Q: The target is a bacterial dinitrogenase iron-molybdenum cofactor biosynthesis domain-containing protein: MKILLTLRDNDIAPRFDLTSEVLIVDSDHGNVVGNPRNILLPGPSGDELCSLIIKEEISLVVCGGIEEAHFQYLGWKKITVVDRVIGLAADALRLVLAGRLKTGAVLRGSQVDDML

The starting design is a 72-residue minibinder: SLLDFVYEVASEILRRAGKLKEARRLRRLYKKLKRRPDKKVKKEFKRLAKIASKSQTKKFRFRGLEEMIKIN

This is the structural model for those sequences.
């Protein structure tokens, strides 16, 4: 299973369509296989990111906010999307490998006060 | 952060809907909240974010924005 996480610095990117860096992780039964890969995107584009996801044969996407159109497209391609994740990418990765990451997760271990 | 999430999503929706005055006001309130907590500013920020949520269309809609506005 290949997992893609959208990144902004050490966090999950707030917007799928404004993502400039992704982490790709191969997983087998919750264990990382091989070395994770960071990929820098030349310009932020939801359509370009969807194309990369297809090209890299990703089966699960972890991201922040995503447009309905992109979510439905990935779903039609049988790609699972865990969206609206807020927090450190490392925490999100640990949880998704354990099968415990849920849509809308606010990972308060990020130490950023929630002003909302 | 949740503030960053709501701002980046709501701001784009307001701009796409042509609600540029609301987008500029949202940005101003966002910057104030990044600097320090303020209950009045947060309340007005959430009001504008709800306007953004209601300004979404079939063709341009972010998943679960209303739910994220209500969190905390």
């Amino acid at each position: 299973m290949k997992i893609l996480l959208t990144l902004r610095d050490n966090d999950i990117a707030p917007r799928f369509d404004l993502t400039s860096e992704v982490l790709i992780v191969d997983s087998d039964h919750g264990n990382v296989v091989g070395n994770p890969r960071n990929i820098l995107l030349p310009g932020p584009s939801g359509d370009e990111l969807c194309s990369l996801i297809i090209k890299e044969e990703i089966s699960l996407v972890v991201c922040g906010g995503i447009e309905e159109a992109h979510f439905q497209y990935l779903g039609w391609k049988k790609i699972t999307v865990v969206d609206r994740v807020i927090g450190l990418a490392a925490d999100a990765l640990r949880l998704v490998l354990a099968g415990r990451l849920k849509t809308g997760a606010v990972l308060r271990g990020s130490q950023v006060d929630d002003m909302l | 952060s949740l503030l960053d999430f709501v701002y980046e999503v709501a701001s784009e929706i307001l701009r796409r809907a042509g609600k540029l005055k609301e987008a500029r006001r949202l940005r101003r309130l966002y910057k104030k909240l990044k600097r320090r907590p303020d209950k009045k500013v947060k309340k007005e920020f959430k009001r504008l974010a709800k306007i953004a949520s209601k300004s979404q269309t079939k063709k341009f809609r972010f998943r679960g924005l209303e739910e994220m506005i209500k969190i905390n």

How does it sit?

A: The structures and binding changes here all come from computation, not measurement. The binder's first helix lies against target Arg8, Pro14, Arg15 and Ile86. Binder loop residues 60 to 63 run alongside target residues 65 to 68. The binder's fourth helix meets target Arg84 and Ile86, and its third reaches target Met115 and Leu116.

Q: With that as the reference, does the Met68Tyr mutation enhance binding?

A: No, it greatly reduces predicted binding. In the binder's fourth helix, Met68 rests against target Arg84 and Ile86. Tyrosine keeps both contacts and adds hydrogen bonds to the backbone of target Arg84 and Gly104. The contacts don't explain the loss, though a rigid ring may fit less well than flexible methionine.

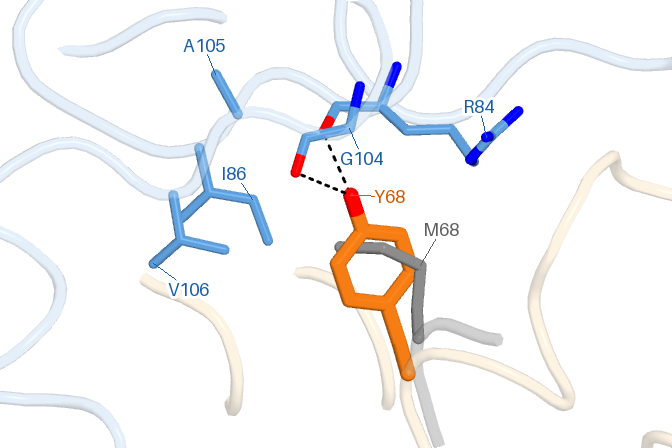
Met68Tyr is shown with the old side chain gray, the new one orange, and target residues including Arg84, Ile86 and Gly104 blue. Here and below, any dashes link polar atoms that lie close in one sampled model; the text follows the consensus of the predictions, so the two can differ.

Q: Is binding worse or better with Gly64Tyr?

A: Far worse, by prediction. This binder loop glycine only grazes target Arg84, and with tyrosine the binder cannot be placed reliably. The loop may need glycine's small size or backbone freedom.

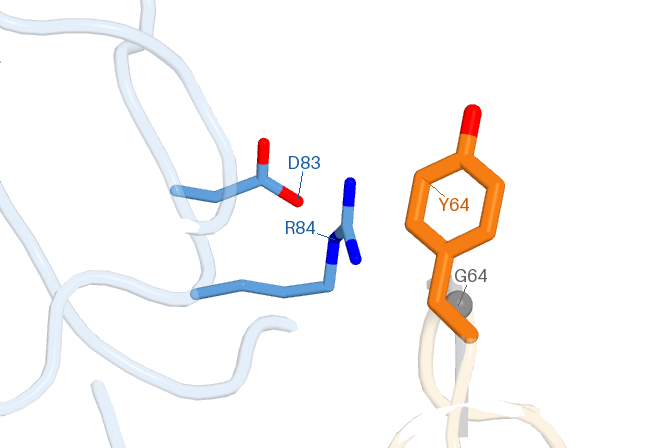
Gly64Tyr is shown with target Asp83 and Arg84.

Q: Would Ile69Val hurt how the binder sticks?

A: Yes, it's predicted to hurt. Neither side chain at this fourth-helix position touches the target consistently, but binder Asp4 loses its salt bridge to target Arg8. Any link is indirect, perhaps through the binder's own packing.

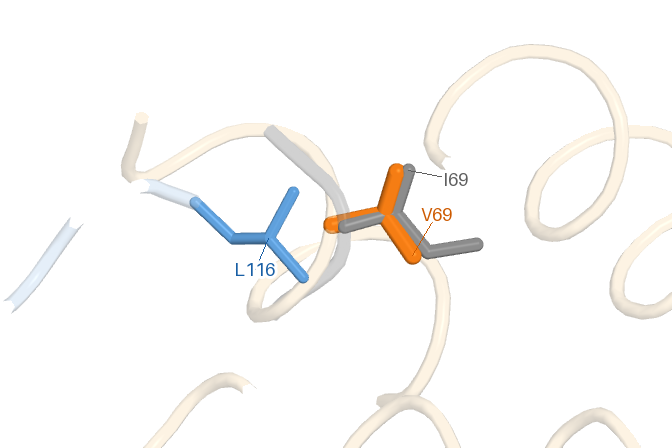
Ile69Val is shown with target Leu116.

Q: Does Phe60Tyr strengthen binding?

A: No, modelled binding is about the same. Either ring in the binder loop lies against target Glu67, and the added hydroxyl finds no target partner.

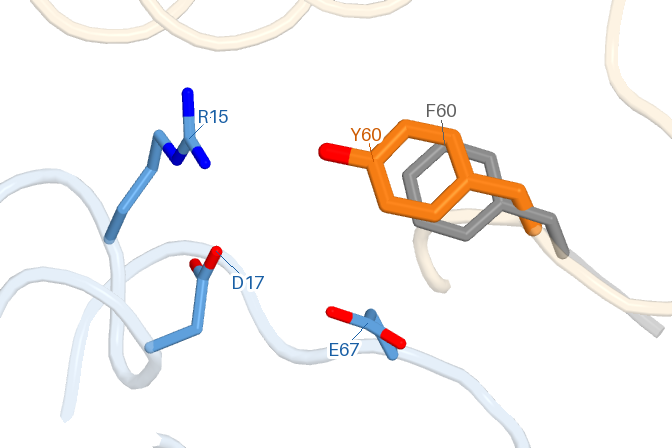
Phe60Tyr is shown with target Arg15, Asp17 and Glu67.

Q: Is Ile71Val worse or better?

A: Neither; the prediction hardly moves. In the fourth helix, binder Ile71 brushes target Val106 and Leu116, while valine brushes only Val106. Such light contact seems to leave little to lose.

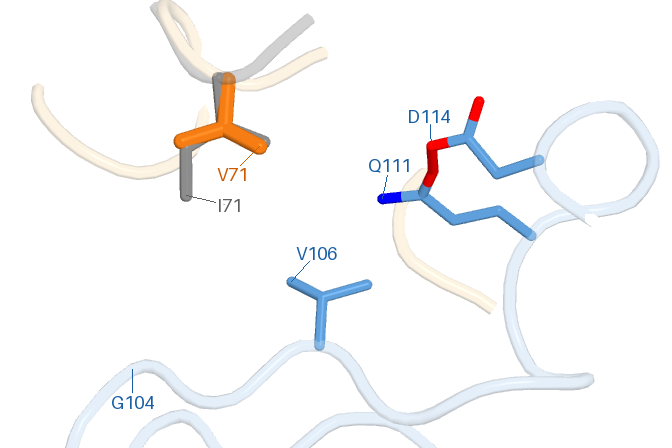
Ile71Val is shown with target Gly104 and Val106.

Q: Would Glu12Gln hurt?

A: Yes, binding is expected to weaken. Binder Glu12, on the first helix, forms a salt bridge with target Arg15. Glutamine still lies against that arginine but is neutral, which suggests that the charge matters.

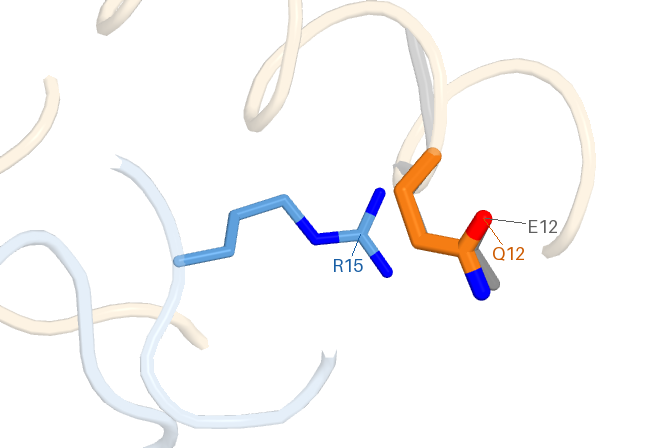
Glu12Gln is shown with target Arg15.

Q: Does Arg61Lys enhance binding?

A: Yes, it enhances predicted binding, and this design becomes the reference. The binder loop keeps its backbone-to-backbone hydrogen bond with target Glu68, although packing there drops away, as do some contacts with target Met115 and Leu116. These changes don't account for the gain.

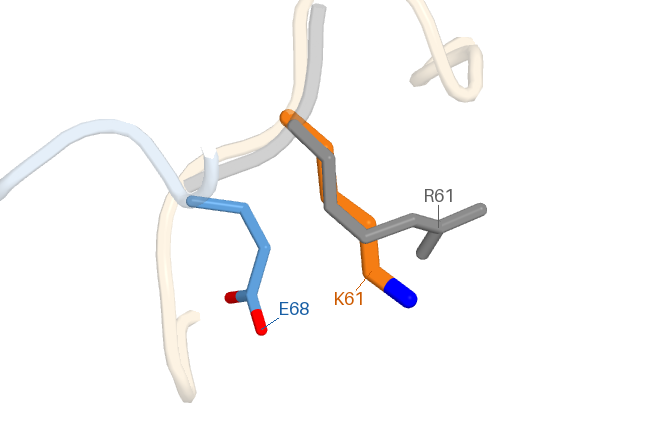
Arg61Lys is shown with target Glu68.

Q: Is binding worse or better with Ala10Ser + Phe45Leu?

A: Better, as computed, so both join the reference. Binder position 10, in the first helix, has no stable target contact either way. In the third helix, Phe45 has none in the preceding reference, while leucine grazes target Leu116. Binder Asp4, Phe5 and Lys42 pick up contacts with target Pro14, Gly64 and Met115, respectively. The binder may settle differently, but neither mutation can be credited alone.

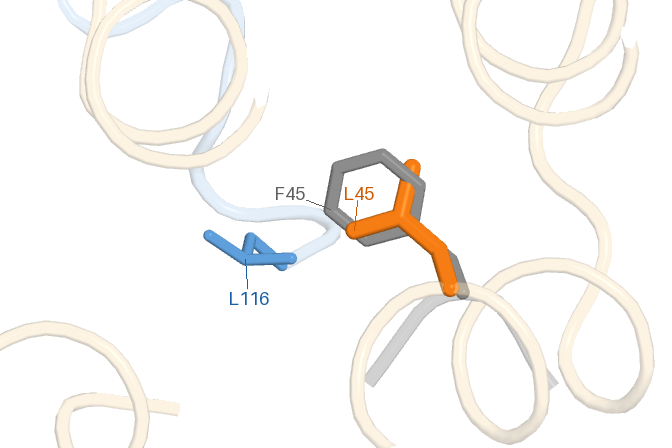
Phe45Leu is shown with target Leu116.

Q: Would Ser1Val + Lys61His hurt?

A: Yes, they're predicted to hurt badly. In the reference, the binder's terminal Ser1 lightly touches target Asp11 and Ile86, and its Lys61 both hydrogen-bonds to and rests against target Glu68. The new design has no dependable placement, and either mutation could be responsible.

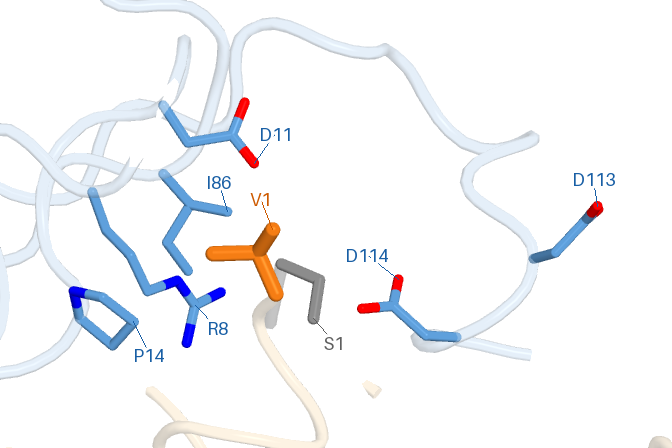
Ser1Val is shown with target Asp11, Pro14 and Ile86.

Q: Does Lys61Gly improve binding?

A: No, predicted binding is essentially unaltered. Glycine gives up the packing against target Glu68 but retains the backbone hydrogen bond, suggesting that this binder position works mainly through its backbone. The reference keeps lysine.

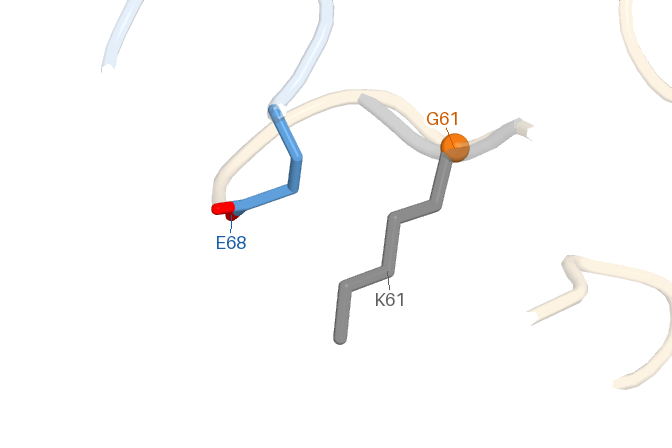
Lys61Gly is shown with target Glu68.

Q: Is Lys42Glu + Phe60His worse or better?

A: Neither; computed binding is about level. Binder Lys42, in the third helix, touches target Met115 and Leu116 and hydrogen-bonds to their backbone, all of which glutamate loses. Histidine only skims target Glu67, where phenylalanine packs. Meanwhile binder Arg16 gains a salt bridge to that glutamate but approaches the similarly charged target Arg15. The lost contacts may be minor, or the changes may cancel.

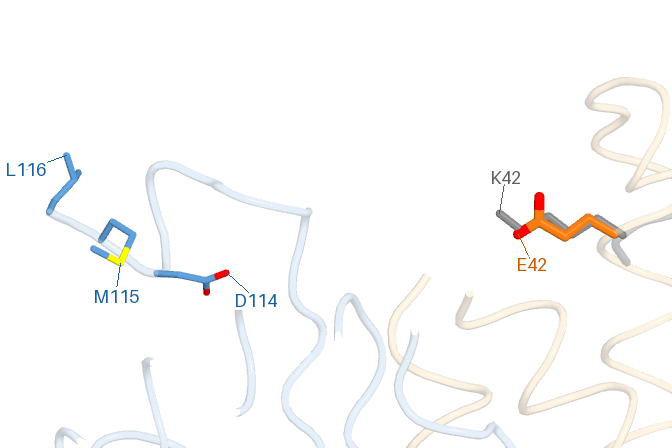
Lys42Glu is shown with target Asp114, Met115 and Leu116.

Q: Would Leu45Val hurt?

A: No, no real effect is expected. Both side chains barely reach target Leu116 from the third helix. Binder Lys42 loses its hydrogen bond to target Met115, again suggesting that this end of the target contributes little.

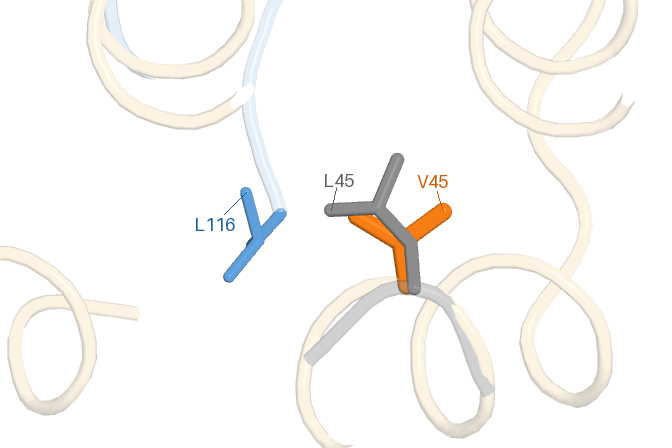
Leu45Val is shown with target Leu116.

Q: Does Phe62Tyr + Arg63Glu enhance binding?

A: No, predicted binding falls sharply. In the reference loop, binder Phe62 nestles against target Arg15, Gly65, Ile66 and Glu67. Binder Arg63 touches target Ile66, Glu68 and Phe71 and forms a salt bridge with Asp83. With both mutations, the bound arrangement is uncertain. Glutamate could be repelled by target Asp83, but the new hydroxyl might also interfere.

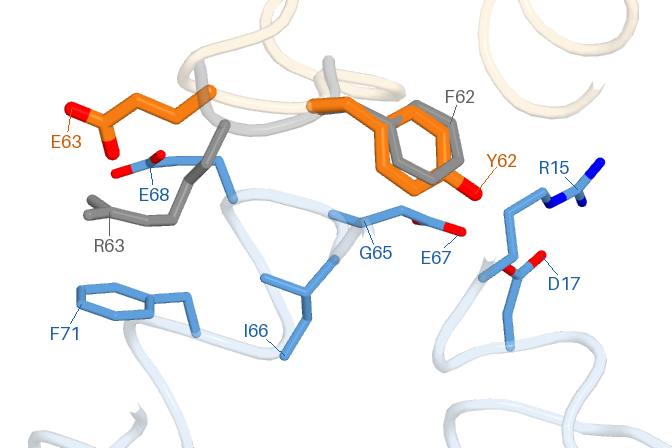
Phe62Tyr + Arg63Glu is laid onto the earlier design's pose, with target Arg15, Ile66, Glu67, Glu68 and Phe71.

Q: Is binding worse or better with Pro37Tyr + Arg63Tyr?

A: Much worse, in the prediction. Binder Tyr37 reaches target Met115 from a loop where proline makes no lasting contact. Binder Tyr63 keeps the backbone hydrogen bond to target Ile66 and leans on Arg84, but loses arginine's packing and its salt bridge to target Asp83. That loss plausibly outweighs a new bridge from binder Lys61 to target Glu68, though neither mutation is tested alone.

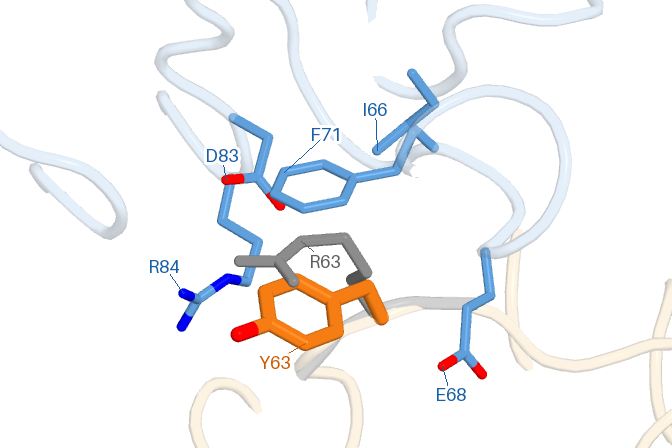
Arg63Tyr is shown with target Ile66, Phe71, Asp83 and Arg84.

Q: Would Phe5Asn hurt?

A: Yes, a large loss is predicted. From the first helix, binder Phe5 covers target Gly64, Gly65, Arg84 and Ile86. Asparagine touches only target Pro14 and Ile86, and binder Val9 loses contact with target Arg15. A small polar amide probably cannot replace a broad ring against this surface.

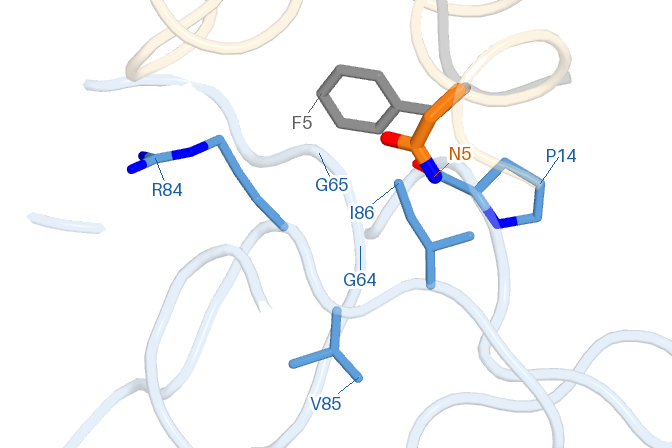
Phe5Asn is shown with target Pro14, Gly64, Gly65, Arg84 and Ile86.

Q: Does Phe5Tyr enhance binding?

A: Yes, modelled binding improves, making this the reference. The ring stays against target Gly65, Arg84 and Ile86, though not Gly64, and binder Arg63 gains a backbone hydrogen bond to target Arg84. The hydroxyl shows no hydrogen bond to the target, so the benefit may come from a subtle shift in seating.

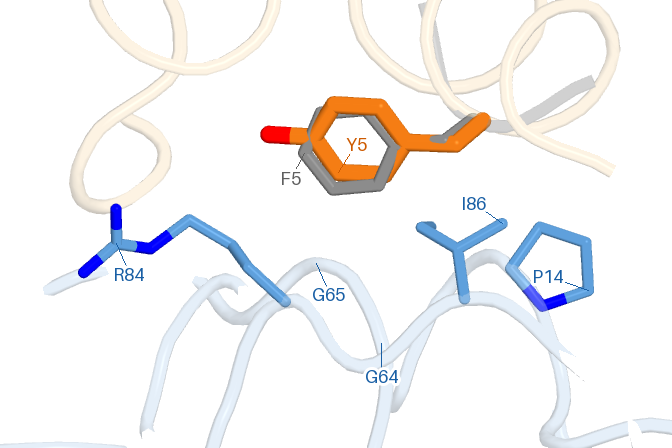
Phe5Tyr is shown with target Gly65, Arg84 and Ile86.

Q: Is Ser1Trp worse or better?

A: Far worse for predicted binding. At the binder's tip, serine skims target Asp11 and Ile86, whereas tryptophan presses on target Gly87. Binder Leu2 and Ile71 lose their packing against target Ile86 and Val106, respectively, and the new hydrogen bond to target Arg84 disappears. Added bulk may dislodge the binder, which would also fit the design containing Ser1Val.

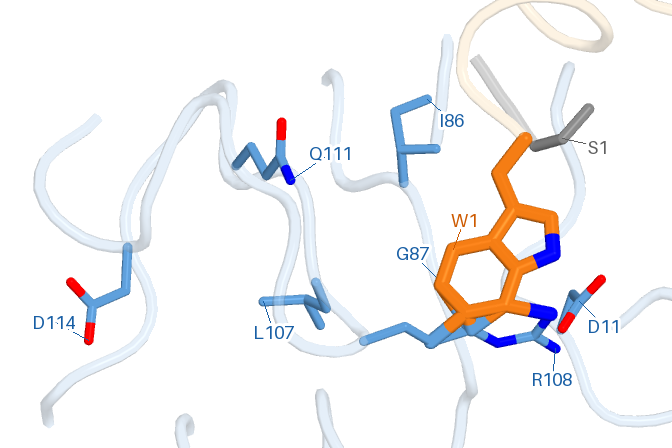
Ser1Trp is shown with target Asp11, Ile86 and Gly87.

Q: Would Glu8Lys + Glu67Arg hurt?

A: Yes, they're expected to hurt severely. Binder Glu8, in the first helix, forms a salt bridge with target Arg8, and binder Glu67, in the fourth, forms one with target Arg84. Reversing both charges leaves no reliable placement. Repulsion by those arginines is a likely cause, but each mutation's share is unknown.

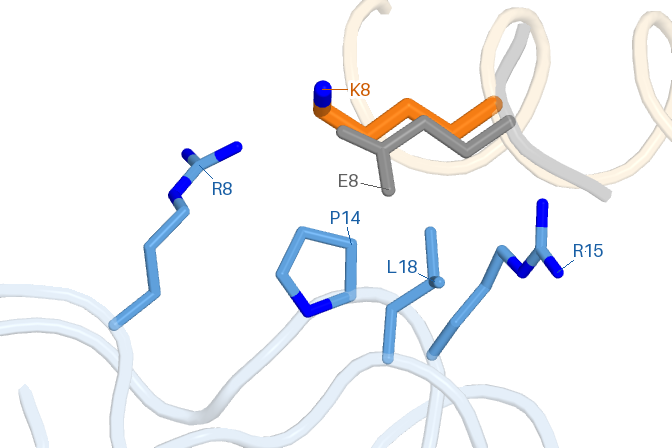
Glu8Lys is shown with target Arg8, Pro14, Arg15 and Leu18.

Q: Which design comes out best overall?

A: The one carrying Phe5Tyr + Ala10Ser + Phe45Leu + Arg61Lys, which has a confidently modelled interface and is predicted to bind far better than the start: SLLDYVYEVSSEILRRAGKLKEARRLRRLYKKLKRRPDKKVKKELKRLAKIASKSQTKKFKFRGLEEMIKIN

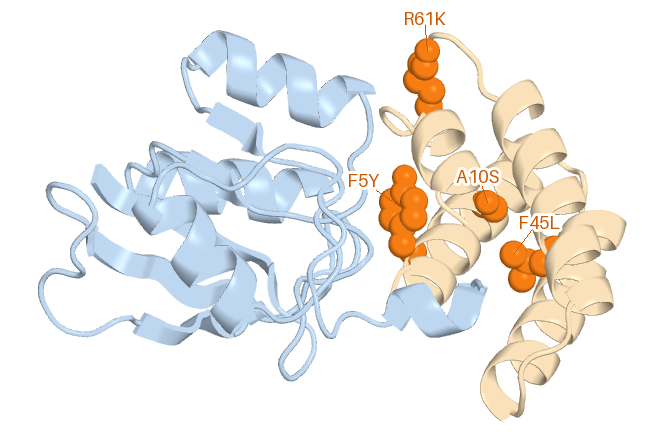
The final complex is shown with the target pale blue, the binder pale orange, and side chains that differ from the start as orange spheres.

Q: What does this target want from a binder?

A: The predictions favor an aromatic ring at binder position 5, preferably tyrosine, against target Gly65, Arg84 and Ile86. They favor glutamates at binder positions 8, 12 and 67, facing target Arg8, Arg15 and Arg84, though only position 12 is tested alone.

In the binder loop, they favor backbone hydrogen bonds to target Ile66 and Glu68, with binder Phe62 packing alongside and binder Arg63 reaching target Asp83. The evidence for those two side chains comes from paired mutations. Binder position 61 does well with lysine or glycine, and positions 42, 45, 60 and 71 tolerate some change.

The predictions argue against bulky rings in place of binder Ser1, Gly64 or Met68, against shortening Ile69, against a small polar residue at position 5, and against removing or reversing the negative charges that meet the target's arginines.